Antibody Fv design against D,D-heptose 1,7-bisphosphate phosphatase from Oleiphilus

Target sequence: MTTPTRKALLLDRDGVINVNHGYVHRQEDCDFVDGIFDLCKEAQRKSYAIIIVTNQSGIARKYYDEATFQSFTHWIESMFSKQGIRVQHTYHCPHHPKFSQPCTCRKPRPGMITKATRDFKLRLAESILVGDSSSDVSVARTAGVGKAVLFKDPNVHSAHRSRIFPELYLEKSKRFYKTRSLSSVTRLL

Starting Fv, with each chain numbered sequentially (H: marks heavy, L: light, and unprefixed residues are the target's): VH: QVQLVQSGAEVKKPGASVKVSCRASGYTYTSNYISWVRQAPGQGLEWMGWIHLKYGFTDYSQKLQGRVTMTTDTSTNTVYMELRTLQSDDTAVYYCARKVYIPIGGGGYREELVWGQGTTVTVSS VL: DVVMTQSPLSLPVTLGQPASISCRSSQSLQEPSGESYLNWFQQGPGQSPRRLIYKASNRDSGVPDRFSGSGSGTDFTLKISRVEAEDVGVYYCMQSLQLPYTFGGGTKVEIK

Co-folded model of the target and the binder:
Amino acid sequence: MTTPTRKALLLDRDGVINVNHGYVHRQEDCDFVDGIFDLCKEAQRKSYAIIIVTNQSGIARKYYDEATFQSFTHWIESMFSKQGIRVQHTYHCPHHPKFSQPCTCRKPRPGMITKATRDFKLRLAESILVGDSSSDVSVARTAGVGKAVLFKDPNVHSAHRSRIFPELYLEKSKRFYKTRSLSSVTRLL
Amino acid sequence: QVQLVQSGAEVKKPGASVKVSCRASGYTYTSNYISWVRQAPGQGLEWMGWIHLKYGFTDYSQKLQGRVTMTTDTSTNTVYMELRTLQSDDTAVYYCARKVYIPIGGGGYREELVWGQGTTVTVSS
Amino acid sequence: DVVMTQSPLSLPVTLGQPASISCRSSQSLQEPSGESYLNWFQQGPGQSPRRLIYKASNRDSGVPDRFSGSGSGTDFTLKISRVEAEDVGVYYCMQSLQLPYTFGGGTKVEIK
Repeated sequence: MTTPTRKALLLDRDGVINVNHGYVHRQEDCDFVDGIFDLCKEAQRKSYAIIIVTNQSGIARKYYDEATFQSFTHWIESMFSKQGIRVQHTYHCPHHPKFSQPCTCRKPRPGMITKATRDFKLRLAESILVGDSSSDVSVARTAGVGKAVLFKDPNVHSAHRSRIFPELYLEKSKRFYKTRSLSSVTRLL
Repeated sequence: QVQLVQSGAEVKKPGASVKVSCRASGYTYTSNYISWVRQAPGQGLEWMGWIHLKYGFTDYSQKLQGRVTMTTDTSTNTVYMELRTLQSDDTAVYYCARKVYIPIGGGGYREELVWGQGTTVTVSS
Repeated sequence: DVVMTQSPLSLPVTLGQPASISCRSSQSLQEPSGESYLNWFQQGPGQSPRRLIYKASNRDSGVPDRFSGSGSGTDFTLKISRVEAEDVGVYYCMQSLQLPYTFGGGTKVEIK
């Protein structure tokens, strides 16, 4: 067994990379979230591997197929590449409990992160996960990811436009950050 | 509300270039893609391509590949469409357009497409 | 490129009566969800185009409910339930399933 050698920035896609318009699978509907490219550039400069881990239940729901997802993913990765960012891999779960067989990959289950750890020899305790839902925080804890960040884009959710939600703060667990700004996550790198 | 304001009319000679601007303004939930559509006199509409306002990602129609360049200036929320090696059949009104998302309770959205006023480009010898 | 064919090319109409315009694509505009990426545009004399319909049957914000779209796959229809004077102009369909987006040739609507 080789010693884990790499730390990672693990990113949810919908709501973190692209604005979540619901089952986004087309270039025309892809709005990149403010600060995502700058966050990834800084993480890369600090030797974090950039890895995407995403639930894609639209495939189980037959809203788009695997080929459509892969084509869109390839386009996203090429846009990151044009920004000088190398996405090491995109892991996805095409399943949903109501529309497909049970799986181990759908967040908050850790299958995608477990596979990423094996594939890239990740030091999860030194890694950061950024997601927009409670399943992202839960999978980070289950898999042993060192820092979890819950991001809520105030420009998309009117309920999250409130000024009561600070720019970046540590929740009571001290292993769980909340933020309304992806640029603030650079302070955790 | 969301507005797109284009630069004024241009008269050019064959072989020259033209650069049309489109400035976006307004507070609302919008797509950052700005499309360019042109219409020759007495003719239909032709999609030219689009550009991402923030990051400058582009896709162009194959007919115009090699002659068109779109750029963005994020400090002024302005996109530019430059068409090079102009020919007489490039005489047209050039429009920019942008999608707006309008919330309708329950987390859903209705769409609206907003247009610039058009820029007439005349190519004559 | 996807070819869009409209009919009729010219449509004389009577105020207060229904009108119907057809659009056909050279290949299916339908994705696995069942959605068809077909749009309808209206252009009055001397005006910028205005989108009426997206995804075959959804009206843009502010578009009167006398306009309706229907169809799926390759065959689409725009209907005006009761023609008004301001409805004169040229109507275009456009596919937005794949790049490059392509327009139909247009249908000129005129009052008889």

All structures and binding effects here are model predictions, and experiments might show otherwise.

The first mutant is H:F57D + L:Y37S. In the starting design, H:Phe57 in CDR-H2 rests against Phe32, Phe37, Met79 and Lys82, while L:Tyr37 in CDR-L1 lies against Arg26. Predicted affinity falls sharply. The complex cannot be placed with confidence, so the new contacts are unknown. A carboxylate probably suits that largely hydrophobic patch poorly, and serine offers arginine little surface, but either mutation could be responsible.

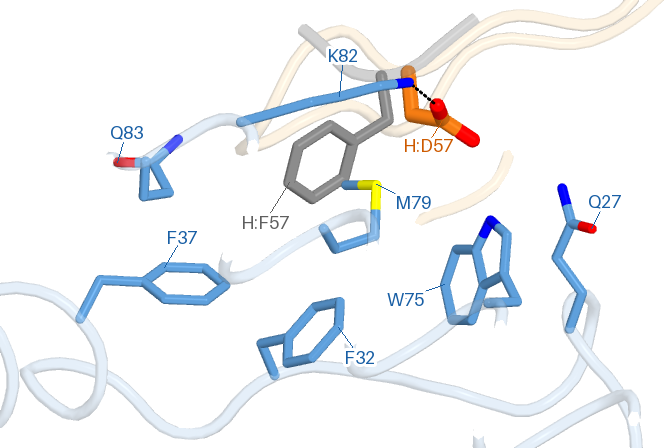
H:F57D beside Phe32, Phe37, Met79 and Lys82, with the old side chain gray, the new one orange and target residues blue. Throughout, dashed lines are the polar contacts of just the one model drawn; the text counts only contacts that most of the models share.

L:E31V + L:S33R alters CDR-L1, where L:Glu31 leans on and hydrogen-bonds to His25, and L:Ser33 touches Tyr63. Predicted binding is much weaker, again without a reliable binding mode. Valine cannot make the side-chain hydrogen bond, and the pair makes the loop more positive near Arg26 and Lys62; both are plausible costs.

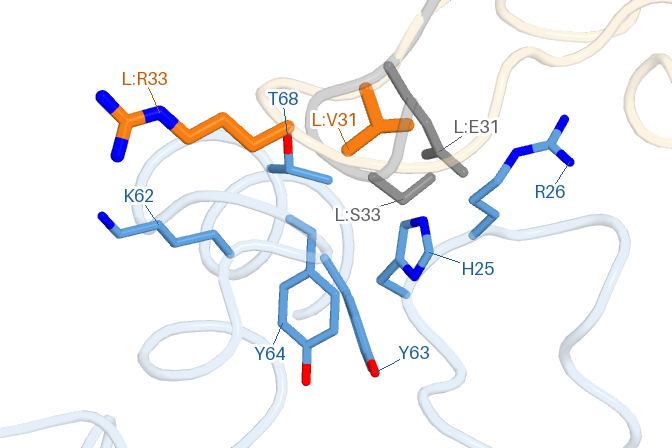
L:E31V + L:S33R with His25, Arg26, Lys62 and Tyr63.

In H:Y29R + L:Y37M, the CDR-H1 tyrosine being replaced contacts Val19 and His21 and hydrogen-bonds to the latter; the light-chain tyrosine is the one against Arg26. The result is a large fall in predicted affinity. H:Arg29 only grazes Val156. L:Met37 still meets Arg26, while L:Glu31 gives up its packing with His25 and forms a salt bridge to Arg26. The lost contacts may contribute, though the two mutations cannot be separated.

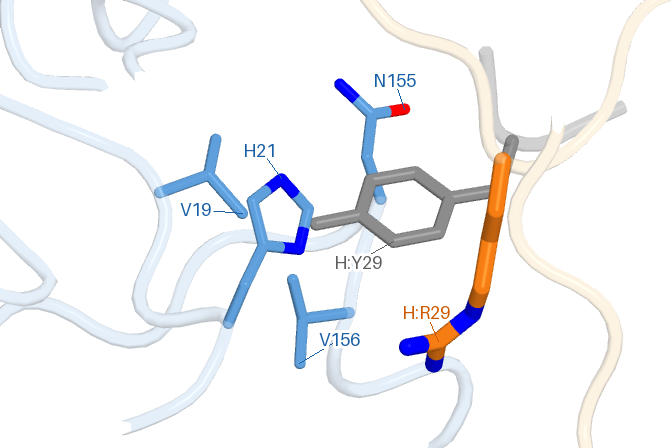
H:Y29R with Val19, His21, Asn155 and Val156.

H:Y33R + H:H52F replaces two loosely engaged residues: H:Tyr33 in CDR-H1 brushes Gln27, Glu28, Cys30 and Trp75, and H:His52 in CDR-H2 brushes Phe32. Predicted affinity rises, and this mutant becomes the current lead. H:Arg33 hydrogen-bonds to the backbone of Gln27 and Glu28 and lies along Glu28, while H:Phe52 nestles against Phe32 and Trp75. H:Ser31 gains a hydrogen bond to Asp31, though the H:Asp59 bond to Gln27 and the H:Lys99 salt bridge to Glu28 disappear. Both mutations look complementary, putting a cationic donor by backbone carbonyls and a nonpolar ring among aromatics.

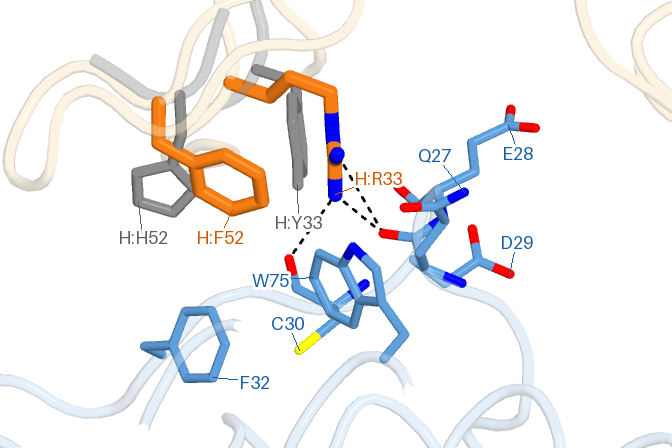
H:Y33R + H:H52F with Gln27, Glu28, Cys30, Phe32 and Trp75.

Next is H:Y101F + L:S33R. H:Tyr101 in CDR-H3 sits against His21, and L:Ser33 against Tyr63. Predicted binding is essentially unchanged, and the current lead stays. H:Phe101 keeps the His21 contact, and L:Arg33 just skims Lys62 and Tyr63. H:Asn32 loses its backbone hydrogen bond to Asp31, and H:Lys99 its salt bridge to Asp29. The ring may matter more than the hydroxyl here. Since L:S33R is tolerated in this setting, suspicion for the earlier loss shifts toward L:E31V.

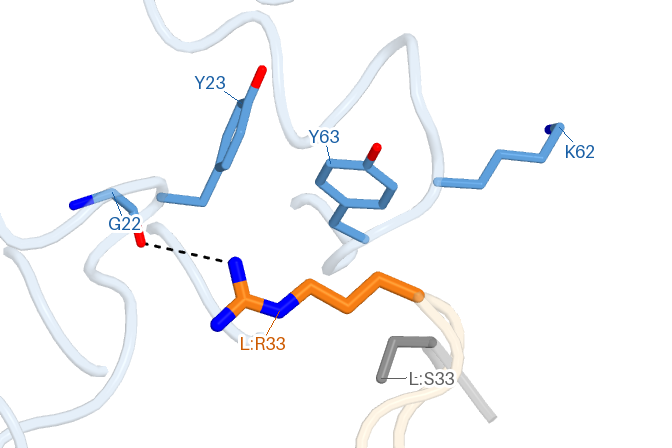
L:S33R with Lys62 and Tyr63.

H:Y29S + L:P32I changes both CDR1 loops. In the current lead, H:Tyr29 lies against Asn155 and Val156, and L:Pro32 only just reaches Lys62 and Asp65. Predicted binding is stronger, so both mutations are carried forward. L:Ile32 fits against Lys62, Tyr64 and Asp65. H:Ser29 has only a faint contact with Asn155, but nearby H:Asn32 now rests on Asp31 and hydrogen-bonds to the Phe32 backbone. Isoleucine may fill its site better, and serine may let CDR-H1 settle closer. Evidently the H:Tyr29 ring is dispensable here, so its removal alone may not explain the result with H:Y29R.

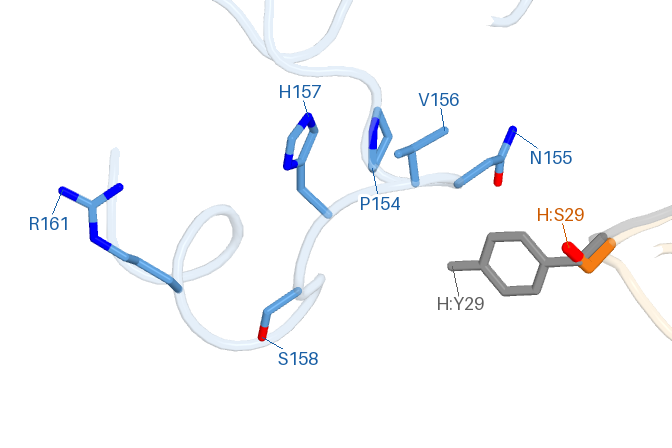
H:Y29S with Pro154, Asn155 and Val156.

H:N32G + H:K54R exchanges that asparagine, with its links to Asp31 and Phe32, and the CDR-H2 lysine that forms a salt bridge with Asp34. Against the current lead, predicted affinity falls. H:Gly32 scarcely meets Asp31, and H:Arg54 makes only glancing contact with Asp34 and Asp38. H:Thr30 picks up a hydrogen bond to Asp34, but H:Ser31 and H:Tyr101 lose theirs to Asp31. Glycine probably loosens this polar network, and keeping the positive charge does not preserve the salt bridge.

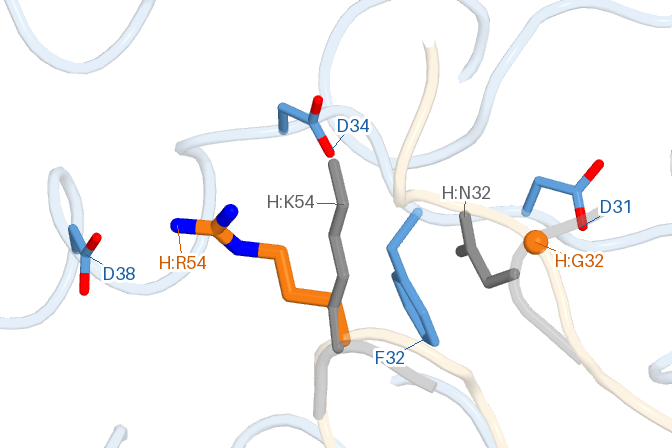
H:N32G + H:K54R with Asp31, Phe32, Asp34 and Asp38.

In H:Y55K + L:S33A, the outgoing CDR-H2 tyrosine covers Phe32 and Phe37, and the serine touches Tyr63. Predicted binding weakens greatly. H:Lys55 keeps Phe37 and forms a salt bridge with Asp38, but leaves Phe32 and approaches the positive Lys41. H:Tyr101 also loses its bond to Asp31. Because L:Ala33 retains Tyr63, the lysine is the likelier cause: an ion pair seems a poor trade for aromatic packing.

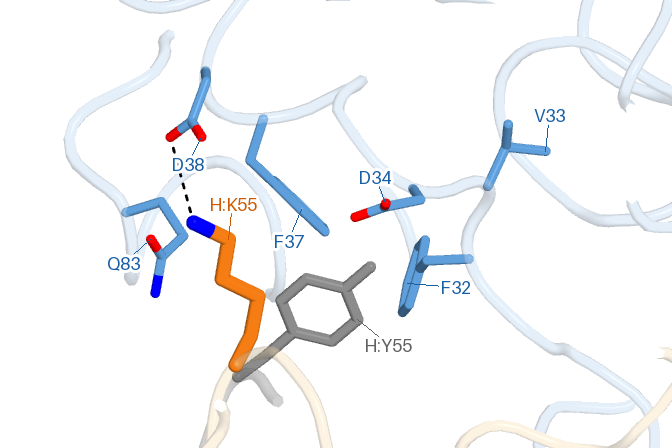
H:Y55K with Phe32, Phe37 and Asp38.

H:Y101Q + L:I32V replaces the tyrosine that lies on His21 and now hydrogen-bonds to Asp31, and the isoleucine against Lys62, Tyr64 and Asp65. This mutant has weaker predicted binding. H:Gln101 offers only a hydrogen bond to His21, L:Val32 no longer reaches Lys62, and H:Asn32 loses its hold on Asp31. Reduced packing at either site could account for it.

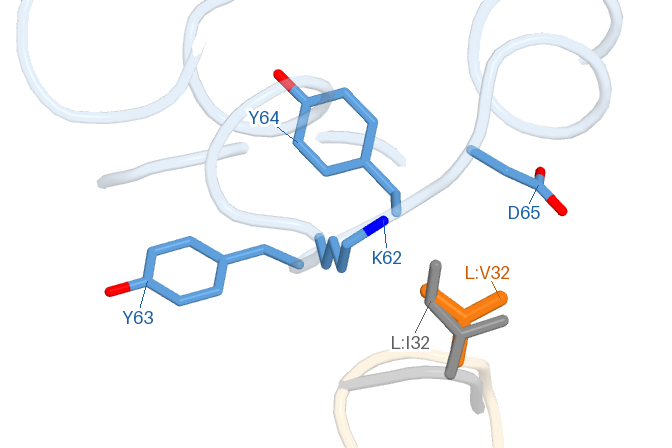
L:I32V with Lys62, Tyr64 and Asp65.

H:Y109K + L:Y37V swaps out a CDR-H3 tyrosine against His21 and the CDR-L1 tyrosine against Arg26. Predicted affinity falls, although both replacements keep their partners and H:Lys109 adds a hydrogen bond to His21. Around Arg26, L:Glu31 gains a salt bridge, but L:Leu97 loses a backbone hydrogen bond and L:Lys55 brings a like charge close. Contacts with Asp31 also thin out. The flat rings may support the surrounding interface better than their replacements do.

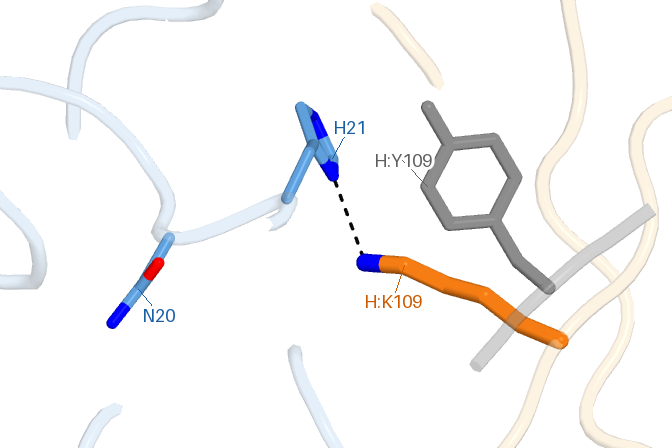
H:Y109K with Asn20 and His21.

H:S31F + H:Y109K pairs the same substitution beside His21 with replacement of the CDR-H1 serine that hydrogen-bonds to Asp31. Predicted binding comes out weaker. H:Phe31 merely grazes Asp31, and H:Lys109 this time hardly meets Asn20 and His21. H:Asn32 and H:Tyr101 lose hydrogen bonds to Asp31, and H:Arg33 loses one to the Cys30 backbone. A bulky ring with no donor likely disturbs the network around the aspartate, though the lysine may share the blame.

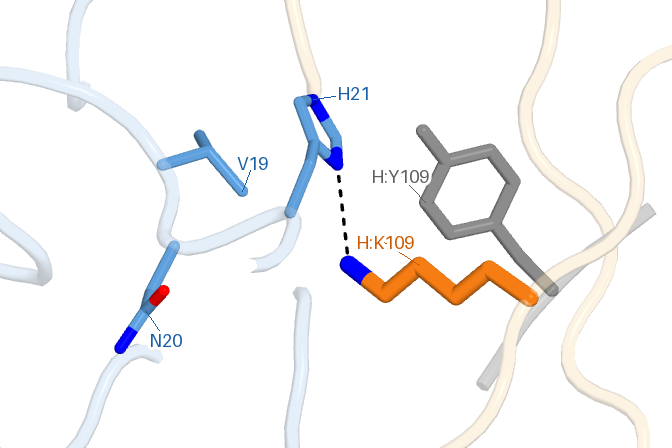
H:Y109K with Val19, Asn20 and His21.

L:S33F + L:Y101N changes the serine beside Tyr63 and the CDR-L3 tyrosine that both lies against and hydrogen-bonds to Glu28. There is a fall in predicted affinity. L:Phe33 spreads across Lys62, Tyr63, Tyr64 and Asp65, while L:Ile32 loses Asp65. L:Asn101 keeps the hydrogen bond to Glu28 without the packing, and H:Ser31 and H:Tyr101 lose their bonds to Asp31. The broader CDR-L1 contact apparently cannot offset these losses.

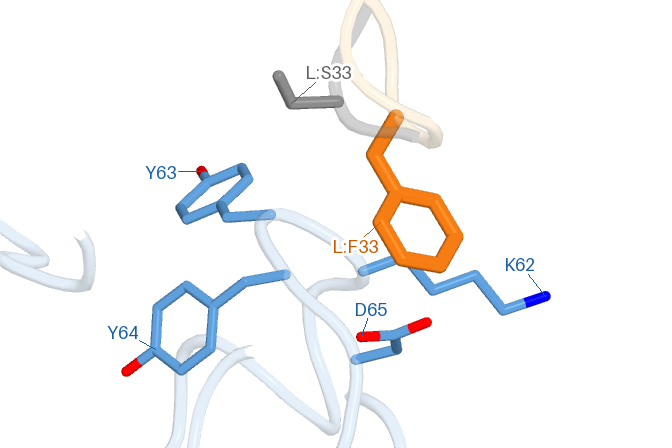
L:S33F with Lys62, Tyr63, Tyr64 and Asp65.

H:S29V + H:R33S alters the serine that brushes Asn155 and the arginine that lies along Glu28 and hydrogen-bonds to the backbone of Gln27, Glu28 and Cys30. Predicted affinity falls steeply. H:Val29 is as peripheral as the serine was, whereas H:Ser33 makes no lasting contact, and H:Ser31 and H:Asn32 lose interactions with Asp31 and Phe32. The likeliest reading is that the long arginine anchors CDR-H1.

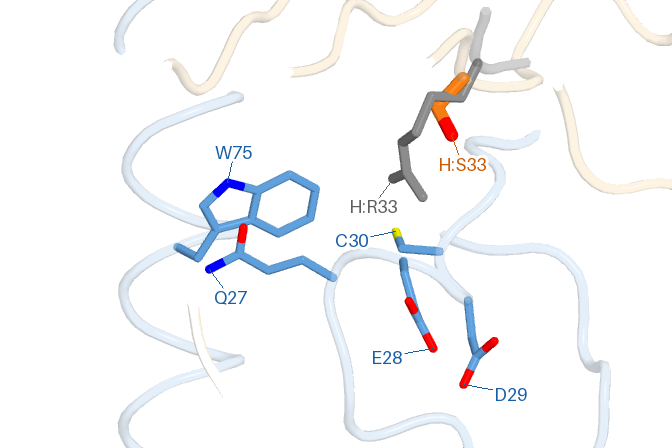
H:R33S with Gln27, Glu28 and Cys30.

H:K99W + H:Y101L changes CDR-H3, where the lysine forms a salt bridge with Asp29 and the tyrosine engages His21 and Asp31. Predicted binding is far weaker. H:Trp99 finds no stable partner, H:Leu101 only skims His21, and H:Asn32 loses its links to Asp31 and Phe32. Hydrophobic bulk seems unable to replace charge and hydrogen bonding along this acidic stretch.

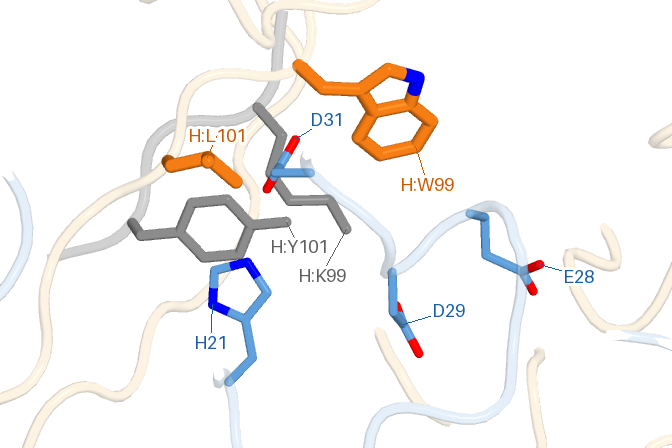
H:K99W + H:Y101L with His21, Glu28, Asp29 and Asp31.

The best design is the current lead, H:Y29S + H:Y33R + H:H52F + L:P32I. Its predicted binding is much stronger than that of the starting design, and its interface is modelled with confidence.

Final sequence: VH: QVQLVQSGAEVKKPGASVKVSCRASGYTSTSNRISWVRQAPGQGLEWMGWIFLKYGFTDYSQKLQGRVTMTTDTSTNTVYMELRTLQSDDTAVYYCARKVYIPIGGGGYREELVWGQGTTVTVSS VL: DVVMTQSPLSLPVTLGQPASISCRSSQSLQEISGESYLNWFQQGPGQSPRRLIYKASNRDSGVPDRFSGSGSGTDFTLKISRVEAEDVGVYYCMQSLQLPYTFGGGTKVEIK

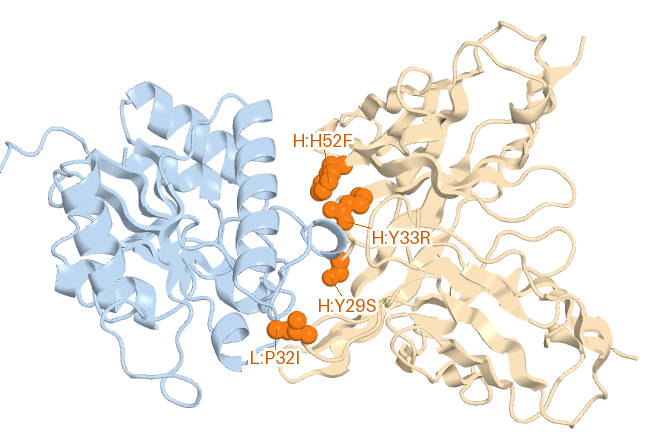
The whole final complex, with the target pale blue, the binder pale orange and side chains that differ from the start as orange spheres.

The predictions favor aromatic rings at H:52, H:55 and H:57, over the patch formed by Phe32, Phe37, Trp75 and Met79. Along the acidic stretch from Gln27 to Asp34, they favor well-placed donors and positive charges: H:Arg33 for the backbone carbonyls, H:Ser31 and H:Asn32 for Asp31, H:Lys99 for Asp29 and H:Lys54 for Asp34. H:Glu111 remains close to the like-charged Asp29, and changing it is untested.

Around that core, the predictions favor rings at H:101 and H:109 for His21, L:Tyr37 for Arg26, L:Tyr101 for Glu28, L:Glu31 for His25 and L:Ile32 for Lys62, Tyr64 and Asp65. H:29 can be small, and L:33 shows no gain from enlargement. They argue against placing charges on the aromatic patch, replacing polar anchors with hydrophobic bulk, or loosening the network around Asp31. Because every mutant carries paired mutations, these single-position preferences remain inferences.